Student: The target is a bacterial protein containing a DUF3024 domain, and the binder is a nanobody directed at a helix and a neighbouring strand.

The target sequence is: MYSIIAALHDSNCFSSVQVIEFIDEESVKLLKIRATLTDKSLLYIMELATYDYQKYSYHWQKENGELIIRWDNKPHWKNISTFPHHRHDGENVLPSVRVSIEDVIKEINMRLEQIK

The starting nanobody is: EVQLVESGGGLVQPGGSLRLSCAASGFSLSGLHFIHWVRRAPGKGEELVARISQALGLTYYADSVKGRFTISADISKNTAYLQMNSLRVEDTAVYYCARPGPGILFTPRPELLDHWGQGTLVTVSS

Backbone model:
């Protein structure tokens, strides 16, 4: 949980980080974050861990709400080779391994560099 | 009510040291929020100097002060500190401590900070 906040803090691409939900108990860890990037796009982060399972969502969108990329592990896409892990790139659902916040930040920086 | 009160400013020669204090009330420095130190030099805008969250164990320093300034917090006194060493004439400014509004942990942009102290003047001059 704190490692996600540290990664956002150490990154140069965020103009603000807002904690929406923070539960740190023995049996349940939940983190929800709304991070605003310097280009005014938004990254919504949800990480839920119990001793039995993990759920995550990293949802990157434009200021106007248009999806750029979302990584999550919701079990809707059973035919994807990385099931339950996948990403939404615009309207396409593609394979993706379990991502870290560092992986997400790398992708964001790569996409922002391509937009000169 | 959130309040921040700075102290410790004064006149010092180049190469000297000062320690600024920021006493917080209405909230605890044991929370996740960062306390920010911001300075305003004469005729210049606001510059983020440093910020700390004691609970997260995280600090940040502007490049202009790295290696010379150290930010810290004492939870038992609910007070943040800025130790300023190797002071230069260009460090002359009014120094403010500040924090953002509820839920926002930190910002690199001083205009997004909601709660400000009254400021303490640091003058570096021979």
């Amino acid at each position: 949980m704190y490692s996600i906040i540290a990664a956002l803090h150490d990154s140069n691409c965020f103009s603000s980080v807002q904690v929406i939900e923070f539960i740190d108990e023995e049996s349940v860890k939940l983190l929800k974050i709304r991070a605003t990037l310097t280009d005014k796009s938004l990254l919504y982060i949800m990480e839920l861990a119990t001793y039995d399972y993990q759920k995550y969502s990293y949802h990157w969108q434009k200021e106007n709400g248009e999806l750029i990329i979302r990584w999550d592990n919701k079990p809707h896409w059973k035919n994807i080779s990385t099931f339950p892990h996948h990403r939404h790139d615009g309207e396409n659902v593609l394979p993706s391994v379990r991502v870290s916040i560092e992986d997400v930040i790398k992708e964001i920086n790569m996409r922002l560099e391509q937009i000169k | 009510e959130v309040q921040l009160v700075e102290s410790g400013g004064g006149l010092v020669q180049p190469g000297g040291s000062l320690r600024l204090s920021c006493a917080a009330s209405g909230f605890s420095l044991s929370g996740l929020h960062f306390i920010h130190w911001v300075r305003r030099a004469p005729g210049k805008g606001e510059e983020l100097v440093a910020r700390i969250s004691q609970a997260l164990g995280l600090t940040y320093y502007a490049d202009s002060v790295k290696g010379r300034f150290t930010i810290s917090a004492d939870i038992s006194k609910n007070t943040a500190y800025l130790q300023m060493n190797s002071l230069r004439v260009e460090d002359t400014a009014v120094y403010y401590c500040a924090r953002p509004g509820p839920g926002i942990l930190f910002t690199p942009r001083p205009e997004l900070l909601d709660h400000w102290g009254q400021g303490t003047l640091v003058t570096v001059s021979s």

How do they meet?

Tutor: The binder's CDR3 loop runs along the target strand from Ser15 to Val19, forming backbone hydrogen bonds. Binder residues from all three CDRs surround His9 on the target helix. Numbering is sequential along each chain, with no antibody scheme. Every structure and binding effect here is computed by a predictive model, not measured.

Student: Binder Leu32, in CDR1, rests against target Phe22. Up, down, or flat: how does p.Leu32Ile affect predicted binding?

Tutor: Flat, so the starting design remains our reference, the best so far. Ile32 still meets Phe22, which suggests that either hydrophobic shape serves.

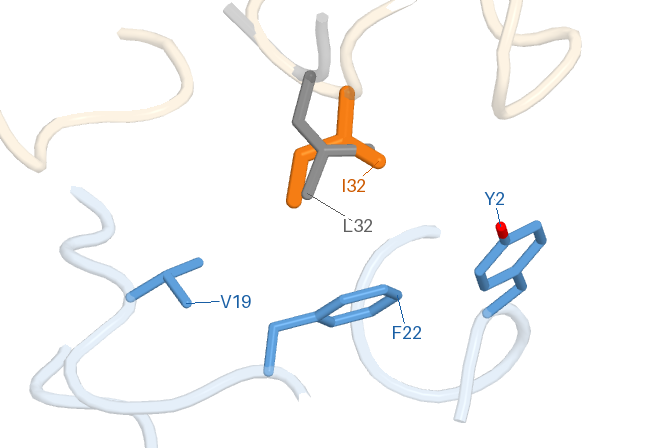
The p.Leu32Ile site, with the old side chain gray, the new one orange, and target Tyr2, Val19 and Phe22 blue. These views use one predicted model apiece and draw its polar contacts as dashes; the description keeps to bonds found in a majority of the models.

Student: In CDR3, Ile104 lies against target Gln18. Does p.Ile104Leu give the target a stronger partner than the reference?

Tutor: No, an equivalent one is predicted, and Ile104 stays. Leucine only grazes target Ser16, Val17 and Gln18. Binder Phe106 gains contact with target Ser16, perhaps offsetting losses elsewhere: binder Leu56 leaves target Ile5, and binder Thr107 drops its hydrogen bond to target Ser15.

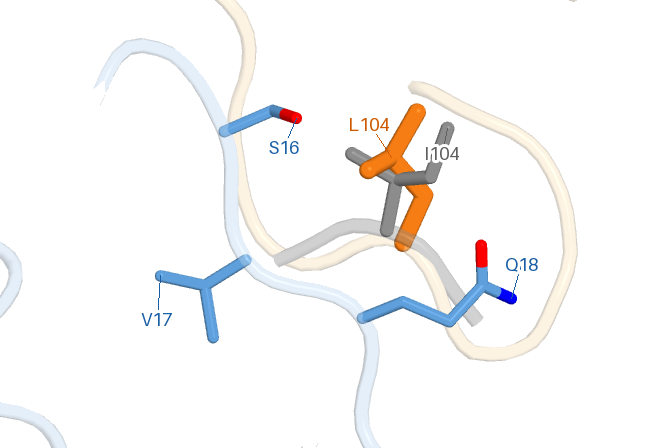
The p.Ile104Leu mutation beside target Ser16, Val17 and Gln18.

Student: Phe34, in CDR1, touches target His9. Does p.Phe34Tyr enhance binding?

Tutor: No, it reduces predicted binding. The candidate cannot be placed reliably on the target, so it is only a guess that the added hydroxyl fits poorly near His9.

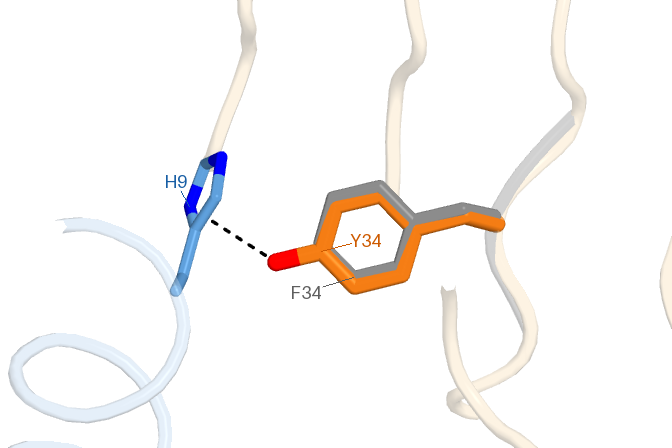
The p.Phe34Tyr mutation beside target His9.

Student: Pro108, in CDR3, sits against target Ser15. Does p.Pro108Asp bring about stronger binding?

Tutor: Yes, stronger binding is predicted, and this becomes the reference. Asp108 keeps the contact and adds a backbone hydrogen bond with Ser15. Binder Phe106 now pairs its backbone with target Val17 and binder Thr107 meets target Ser16, though binder Leu56 leaves target Ile5. Proline lacks a backbone NH and restricts the chain, so replacing it probably lets the strand pairing extend.

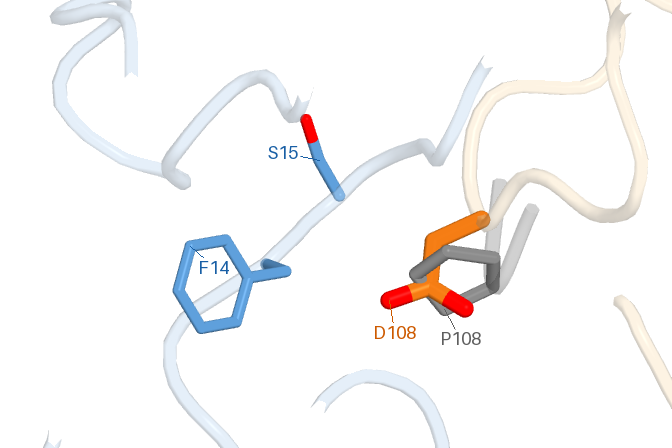
The p.Pro108Asp mutation with target Phe14 and Ser15.

Student: Leu56, in CDR2, contacts target Tyr2. I only have budget for candidates that improve binding. Does p.Leu56Tyr qualify?

Tutor: It doesn't; predicted binding is flat. Tyr56 reaches both Tyr2 and Ile5 on the target helix, but the extra contact apparently adds little. Leu56 stays.

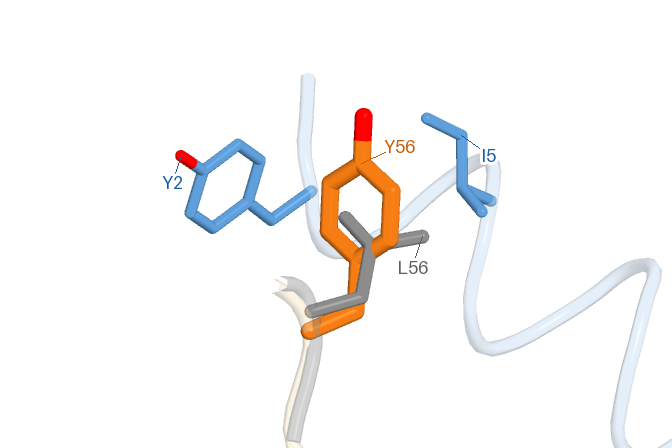
The p.Leu56Tyr mutation with target Tyr2 and Ile5.

Student: With Asp108 in place, binder Phe34 still touches target His9. Does p.Phe34Tyr send binding up, down, or leave it flat in this background?

Tutor: Down, in the prediction. This time Tyr34 is placed against His9, just as phenylalanine is, so the contacts do not explain the loss. Burying a hydroxyl without a partner is one possible cost.

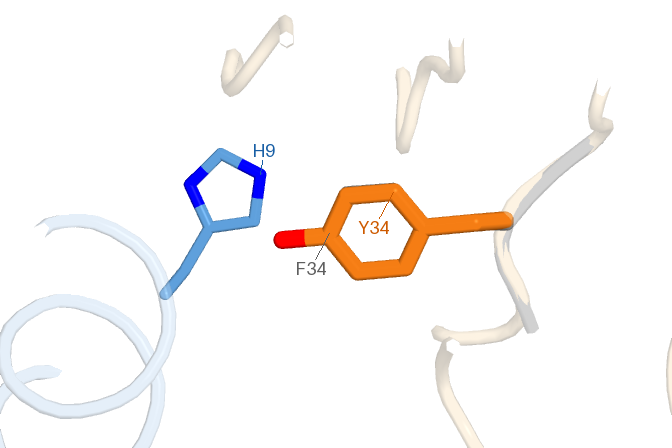
The p.Phe34Tyr mutation next to target His9.

Student: Binder Phe34 meets target His9, Asp108 pairs with target Ser15, and Arg109 brushes target Ser15, Ser16 and Thr36. Does p.Phe34Tyr + p.Asp108Asn + p.Arg109Leu make a stronger partner?

Tutor: No, a weaker one is predicted. Tyr34 and Asn108 preserve the old contacts, and Leu109 settles against Ser15. Target His9 gains a hydrogen bond to the backbone of binder Thr59 but loses the one from binder Arg51. Tyr34 is a suspect because it is unfavorable alone, though the other mutations may contribute.

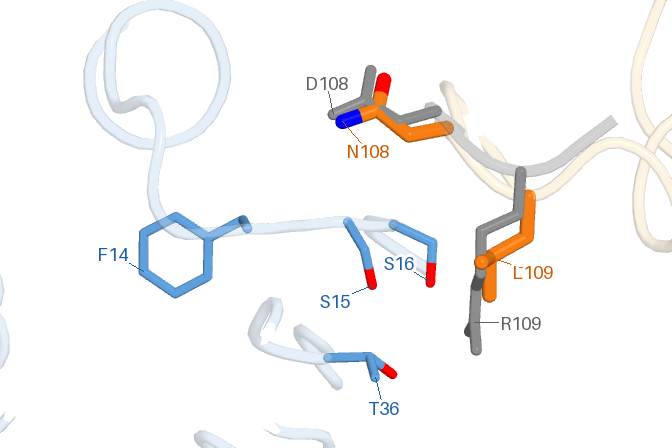
The p.Asp108Asn + p.Arg109Leu mutations with target Phe14, Ser15, Ser16 and Thr36.

Student: Leu58, in CDR2, covers Ala6 and His9 on the target helix. Does p.Leu58Asp enhance binding?

Tutor: No, it sharply reduces predicted binding, and no dependable bound arrangement emerges. Aspartate removes hydrophobic surface and would put a negative charge near target Asp10, so repulsion and the cost of burying a charge are plausible causes.

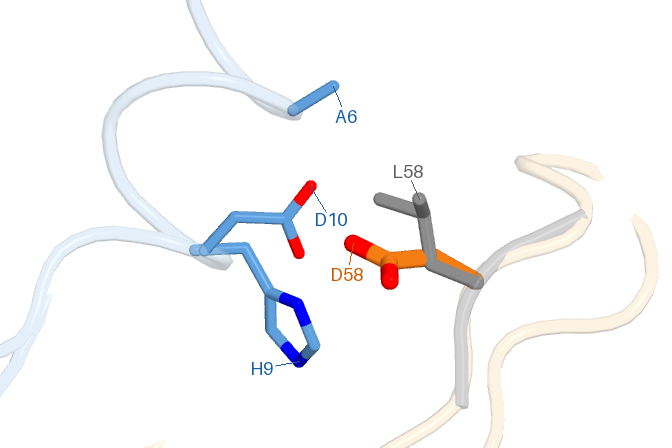
The p.Leu58Asp mutation laid onto the reference pose, with target Ala6, His9 and Asp10.

Student: Binder Arg51, in CDR2, hydrogen-bonds to target His9. Binder Leu105 touches target Ile5 and Val19 and pairs with Val17, while binder Asp108 pairs with target Ser15. Does p.Arg51Tyr + p.Leu105Phe + p.Asp108Glu bring about stronger binding?

Tutor: No, modelled binding weakens greatly, and the complex is too uncertain to read contacts from. The new rings might disrupt the His9 bond or crowd the strand, but no single mutation can be blamed.

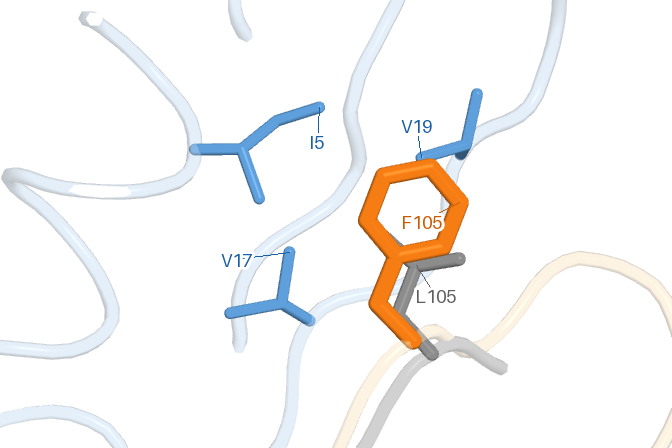
The p.Leu105Phe mutation with target Ile5, Val17 and Val19.

Student: Phe106, in CDR3, lies against target His9 and Val17 and shares a backbone bond with Val17. Does p.Phe106Asp qualify for my budget?

Tutor: It doesn't; predicted binding goes far down, with no trustworthy placement. The ring bridges the target's helix and strand, and a small charged group probably cannot fill that space or shed its water cheaply.

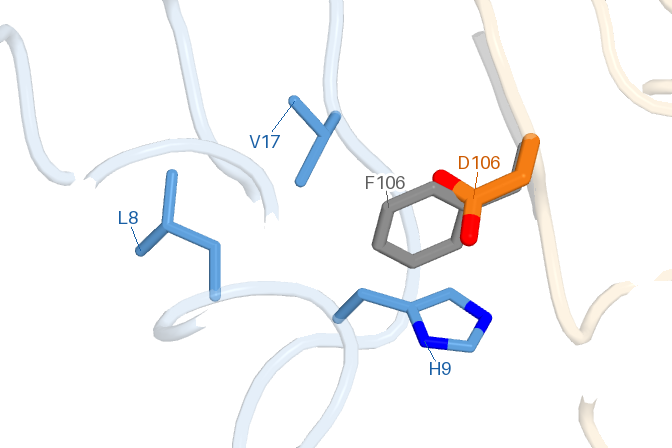
The p.Phe106Asp mutation laid onto the reference pose, with target Leu8, His9 and Val17.

Student: Binder Asp108 touches target Ser15 and bonds to its backbone. Up, down, or flat for p.Asp108His?

Tutor: Down, as computed. His108 keeps both interactions, while binder Thr107 loses contact with target Serine 16. Since the backbone bond survives, the side chain seems to matter too, though the contacts do not clearly show why.

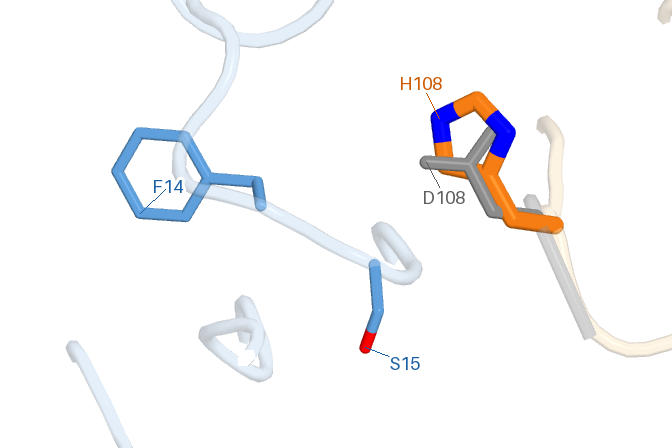
The p.Asp108His mutation with target Phe14 and Ser15.

Student: Back to binder Phe106, which spans target His9 and Val17. Does p.Phe106Thr give the target a stronger partner?

Tutor: No, a far weaker one is predicted, with no settled binding position. Threonine is uncharged yet fares like aspartate, which points to the missing ring as the shared problem.

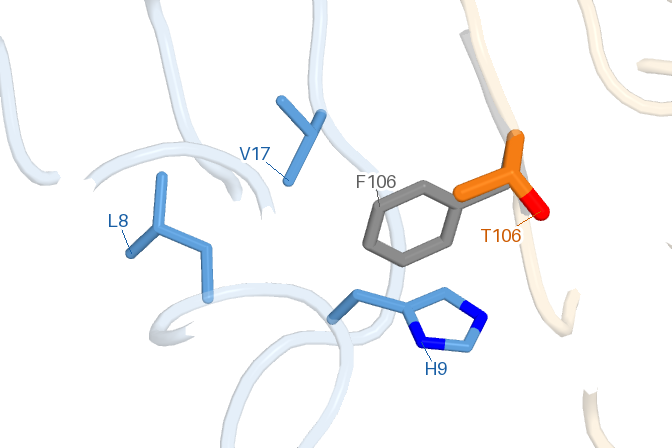
The p.Phe106Thr mutation laid onto the reference pose, with target Leu8, His9 and Val17.

Student: Thr107, in CDR3, hydrogen-bonds to the backbone of target Ser15 and touches Ser16. Does p.Thr107Ser enhance binding?

Tutor: No, predicted binding is essentially unaltered, and Thr107 stays. Serine keeps the hydrogen bond but loses the Ser16 contact, so threonine's methyl group appears dispensable.

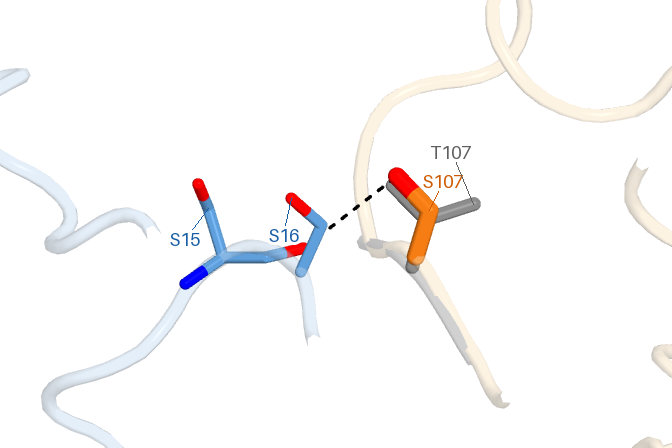
The p.Thr107Ser mutation with target Ser15 and Ser16.

Student: Leu105, in CDR3, contacts target Ile5 and Val19, with its backbone bonded to Val17. Does p.Leu105Ile bring about stronger binding?

Tutor: Yes, stronger binding is predicted, making this the new reference. Ile105 retains the Val17 bond and Val19 contact but no longer reaches Ile5, so added contact is not the explanation. Beta-branched residues favor extended backbones, and isoleucine may steady this stretch as a strand.

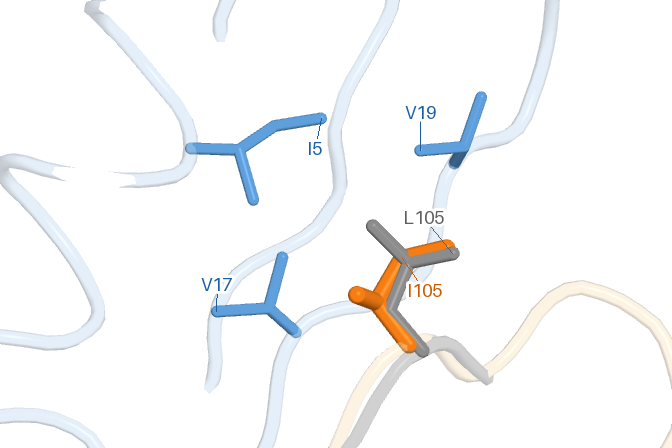
The p.Leu105Ile mutation with target Ile5, Val17 and Val19.

Student: Gly31 in CDR1 and Gln54 in CDR2 make no lasting target contact, while binder Asp108 pairs with target Ser15. Does p.Gly31Asp + p.Gln54Pro + p.Asp108Arg earn a place in my budget?

Tutor: It doesn't; expected binding is flat, and the reference stands. Asp31 and Pro54 remain unengaged. Arg108 keeps the pairing and adds hydrogen bonds to the backbones of target His9, Ser11 and Phe14, while binder Arg109 leans on target Ser15. The cost of ordering a flexible arginine, or the other mutations, may cancel any benefit.

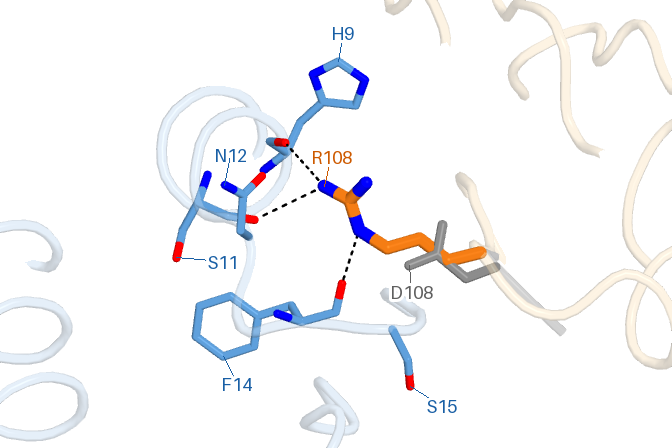
The p.Asp108Arg mutation with target His9, Ser11, Asn12, Phe14 and Ser15.

Student: Binder Phe34 touches target His9, Ile104 touches target Gln18, and Phe106 spans target His9 and Val17. Up, down, or flat for p.Phe34Asn + p.Ile104Phe + p.Phe106Tyr?

Tutor: Predicted binding goes down. Asn34 hydrogen-bonds to His9, Phe104 adds target Ser16, and Tyr106 spreads over target Phe14 through Ser16, bonding to the Phe14 backbone. Among other shifts, binder Arg51 loses its His9 bond, and binder Leu56 trades target Tyr2 for Ala6. The new contacts may not repay the disturbance around the helix, but the mutations' effects cannot be separated.

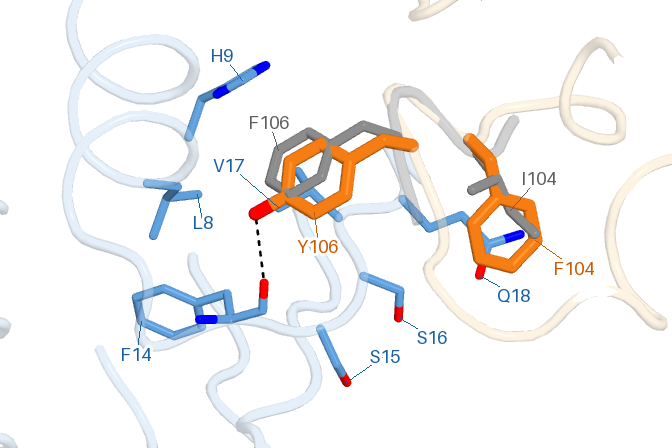
The p.Ile104Phe + p.Phe106Tyr mutations with target Leu8, His9 and Phe14 through Gln18.

Student: Binder Thr107 still bonds to the backbone of target Ser15 and touches Ser16. Does p.Thr107Tyr make a stronger partner?

Tutor: No, a weaker one is predicted. Tyr107 keeps the Ser16 contact but loses the hydrogen bond. Binder Ile105 gains contact with target Val17, while binder Phe106 loses its backbone bond to that residue. The bulky ring probably distorts the strand pairing.

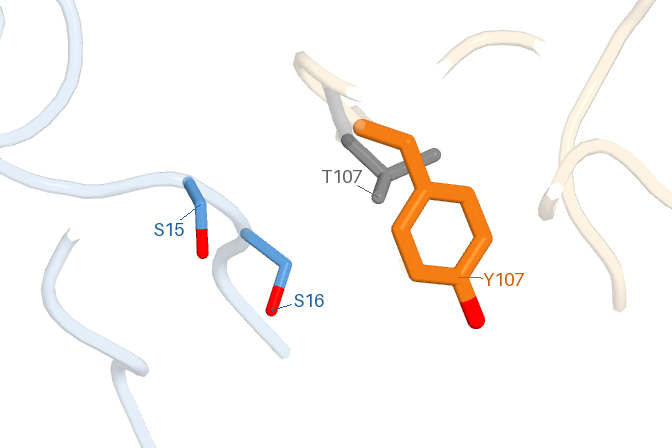
The p.Thr107Tyr mutation with target Ser15 and Ser16.

Student: Binder Leu58 covers target Ala6 and His9. In CDR3, Pro102 skims target Gln18, and Arg109 skims target Ser15 and Thr36. Does p.Leu58Thr + p.Pro102Glu + p.Arg109His enhance binding?

Tutor: Yes, it enhances predicted binding and becomes the reference. Thr58 keeps the His9 contact and hydrogen-bonds to target Asp10. His109 rests on Ser15 and hydrogen-bonds to it, while Glu102 hardly reaches Gln18. Binder Arg51, Leu56 and Phe106 gain close contact with target His9, Ile5 and Phe14, respectively. A neutral hydroxyl plausibly suits Asp10 where aspartate would repel it, but no mutation here is tested alone.

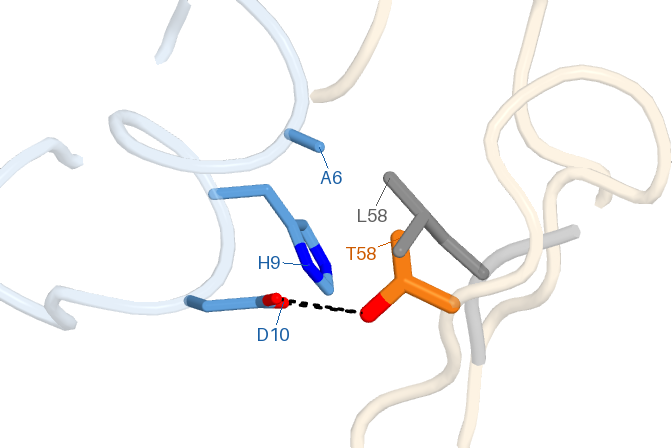
The p.Leu58Thr mutation with target Ala6, His9 and Asp10.

Student: Which design is best overall?

Tutor: The one carrying p.Leu58Thr + p.Pro102Glu + p.Leu105Ile + p.Pro108Asp + p.Arg109His. It is predicted to bind far better than the start, with a confidently modelled interface.

Its sequence is: EVQLVESGGGLVQPGGSLRLSCAASGFSLSGLHFIHWVRRAPGKGEELVARISQALGTTYYADSVKGRFTISADISKNTAYLQMNSLRVEDTAVYYCARPGEGIIFTDHPELLDHWGQGTLVTVSS

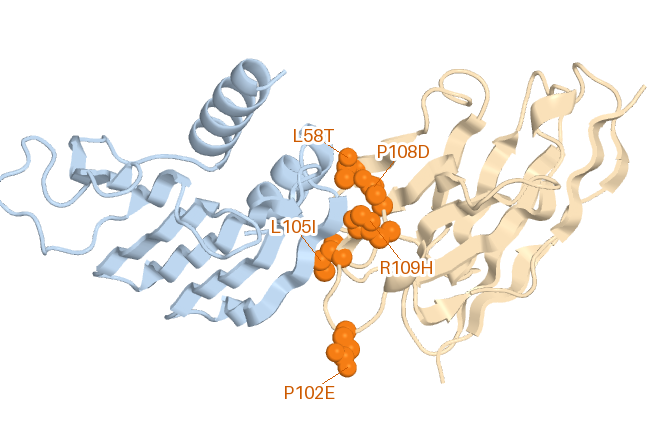
The whole final complex, with the target pale blue, the binder pale orange, and side chains that differ from the start as orange spheres.

Student: So what does this target want from a binder?

Tutor: The predictions favor a CDR3 that pairs like a strand, with the backbones of binder Gly103, Ile105, Phe106 and Asp108 bonded along target Val19, Val17 and Ser15. They prefer isoleucine to leucine at binder position 105, a phenyl ring at 106, a small hydroxyl residue at 107, and aspartate over proline or histidine at 108.

On the helix, they favor enclosing target His9 with binder Phe34, Arg51, Thr58 and Phe106, with a hydrophobic residue at 56 against target Tyr2 and Ile5. Binder Thr58 and His109 offer hydrogen bonds to target Asp10 and Ser15, though they are supported only as a set with Glu102.

The predictions argue most against a small polar or charged replacement for binder Phe106 and against aspartate at 58, and they also disfavor tyrosine at 34 or 107. Extra contacts alone do not reliably improve predicted binding, especially when the strand pairing or the surroundings of target His9 are disturbed.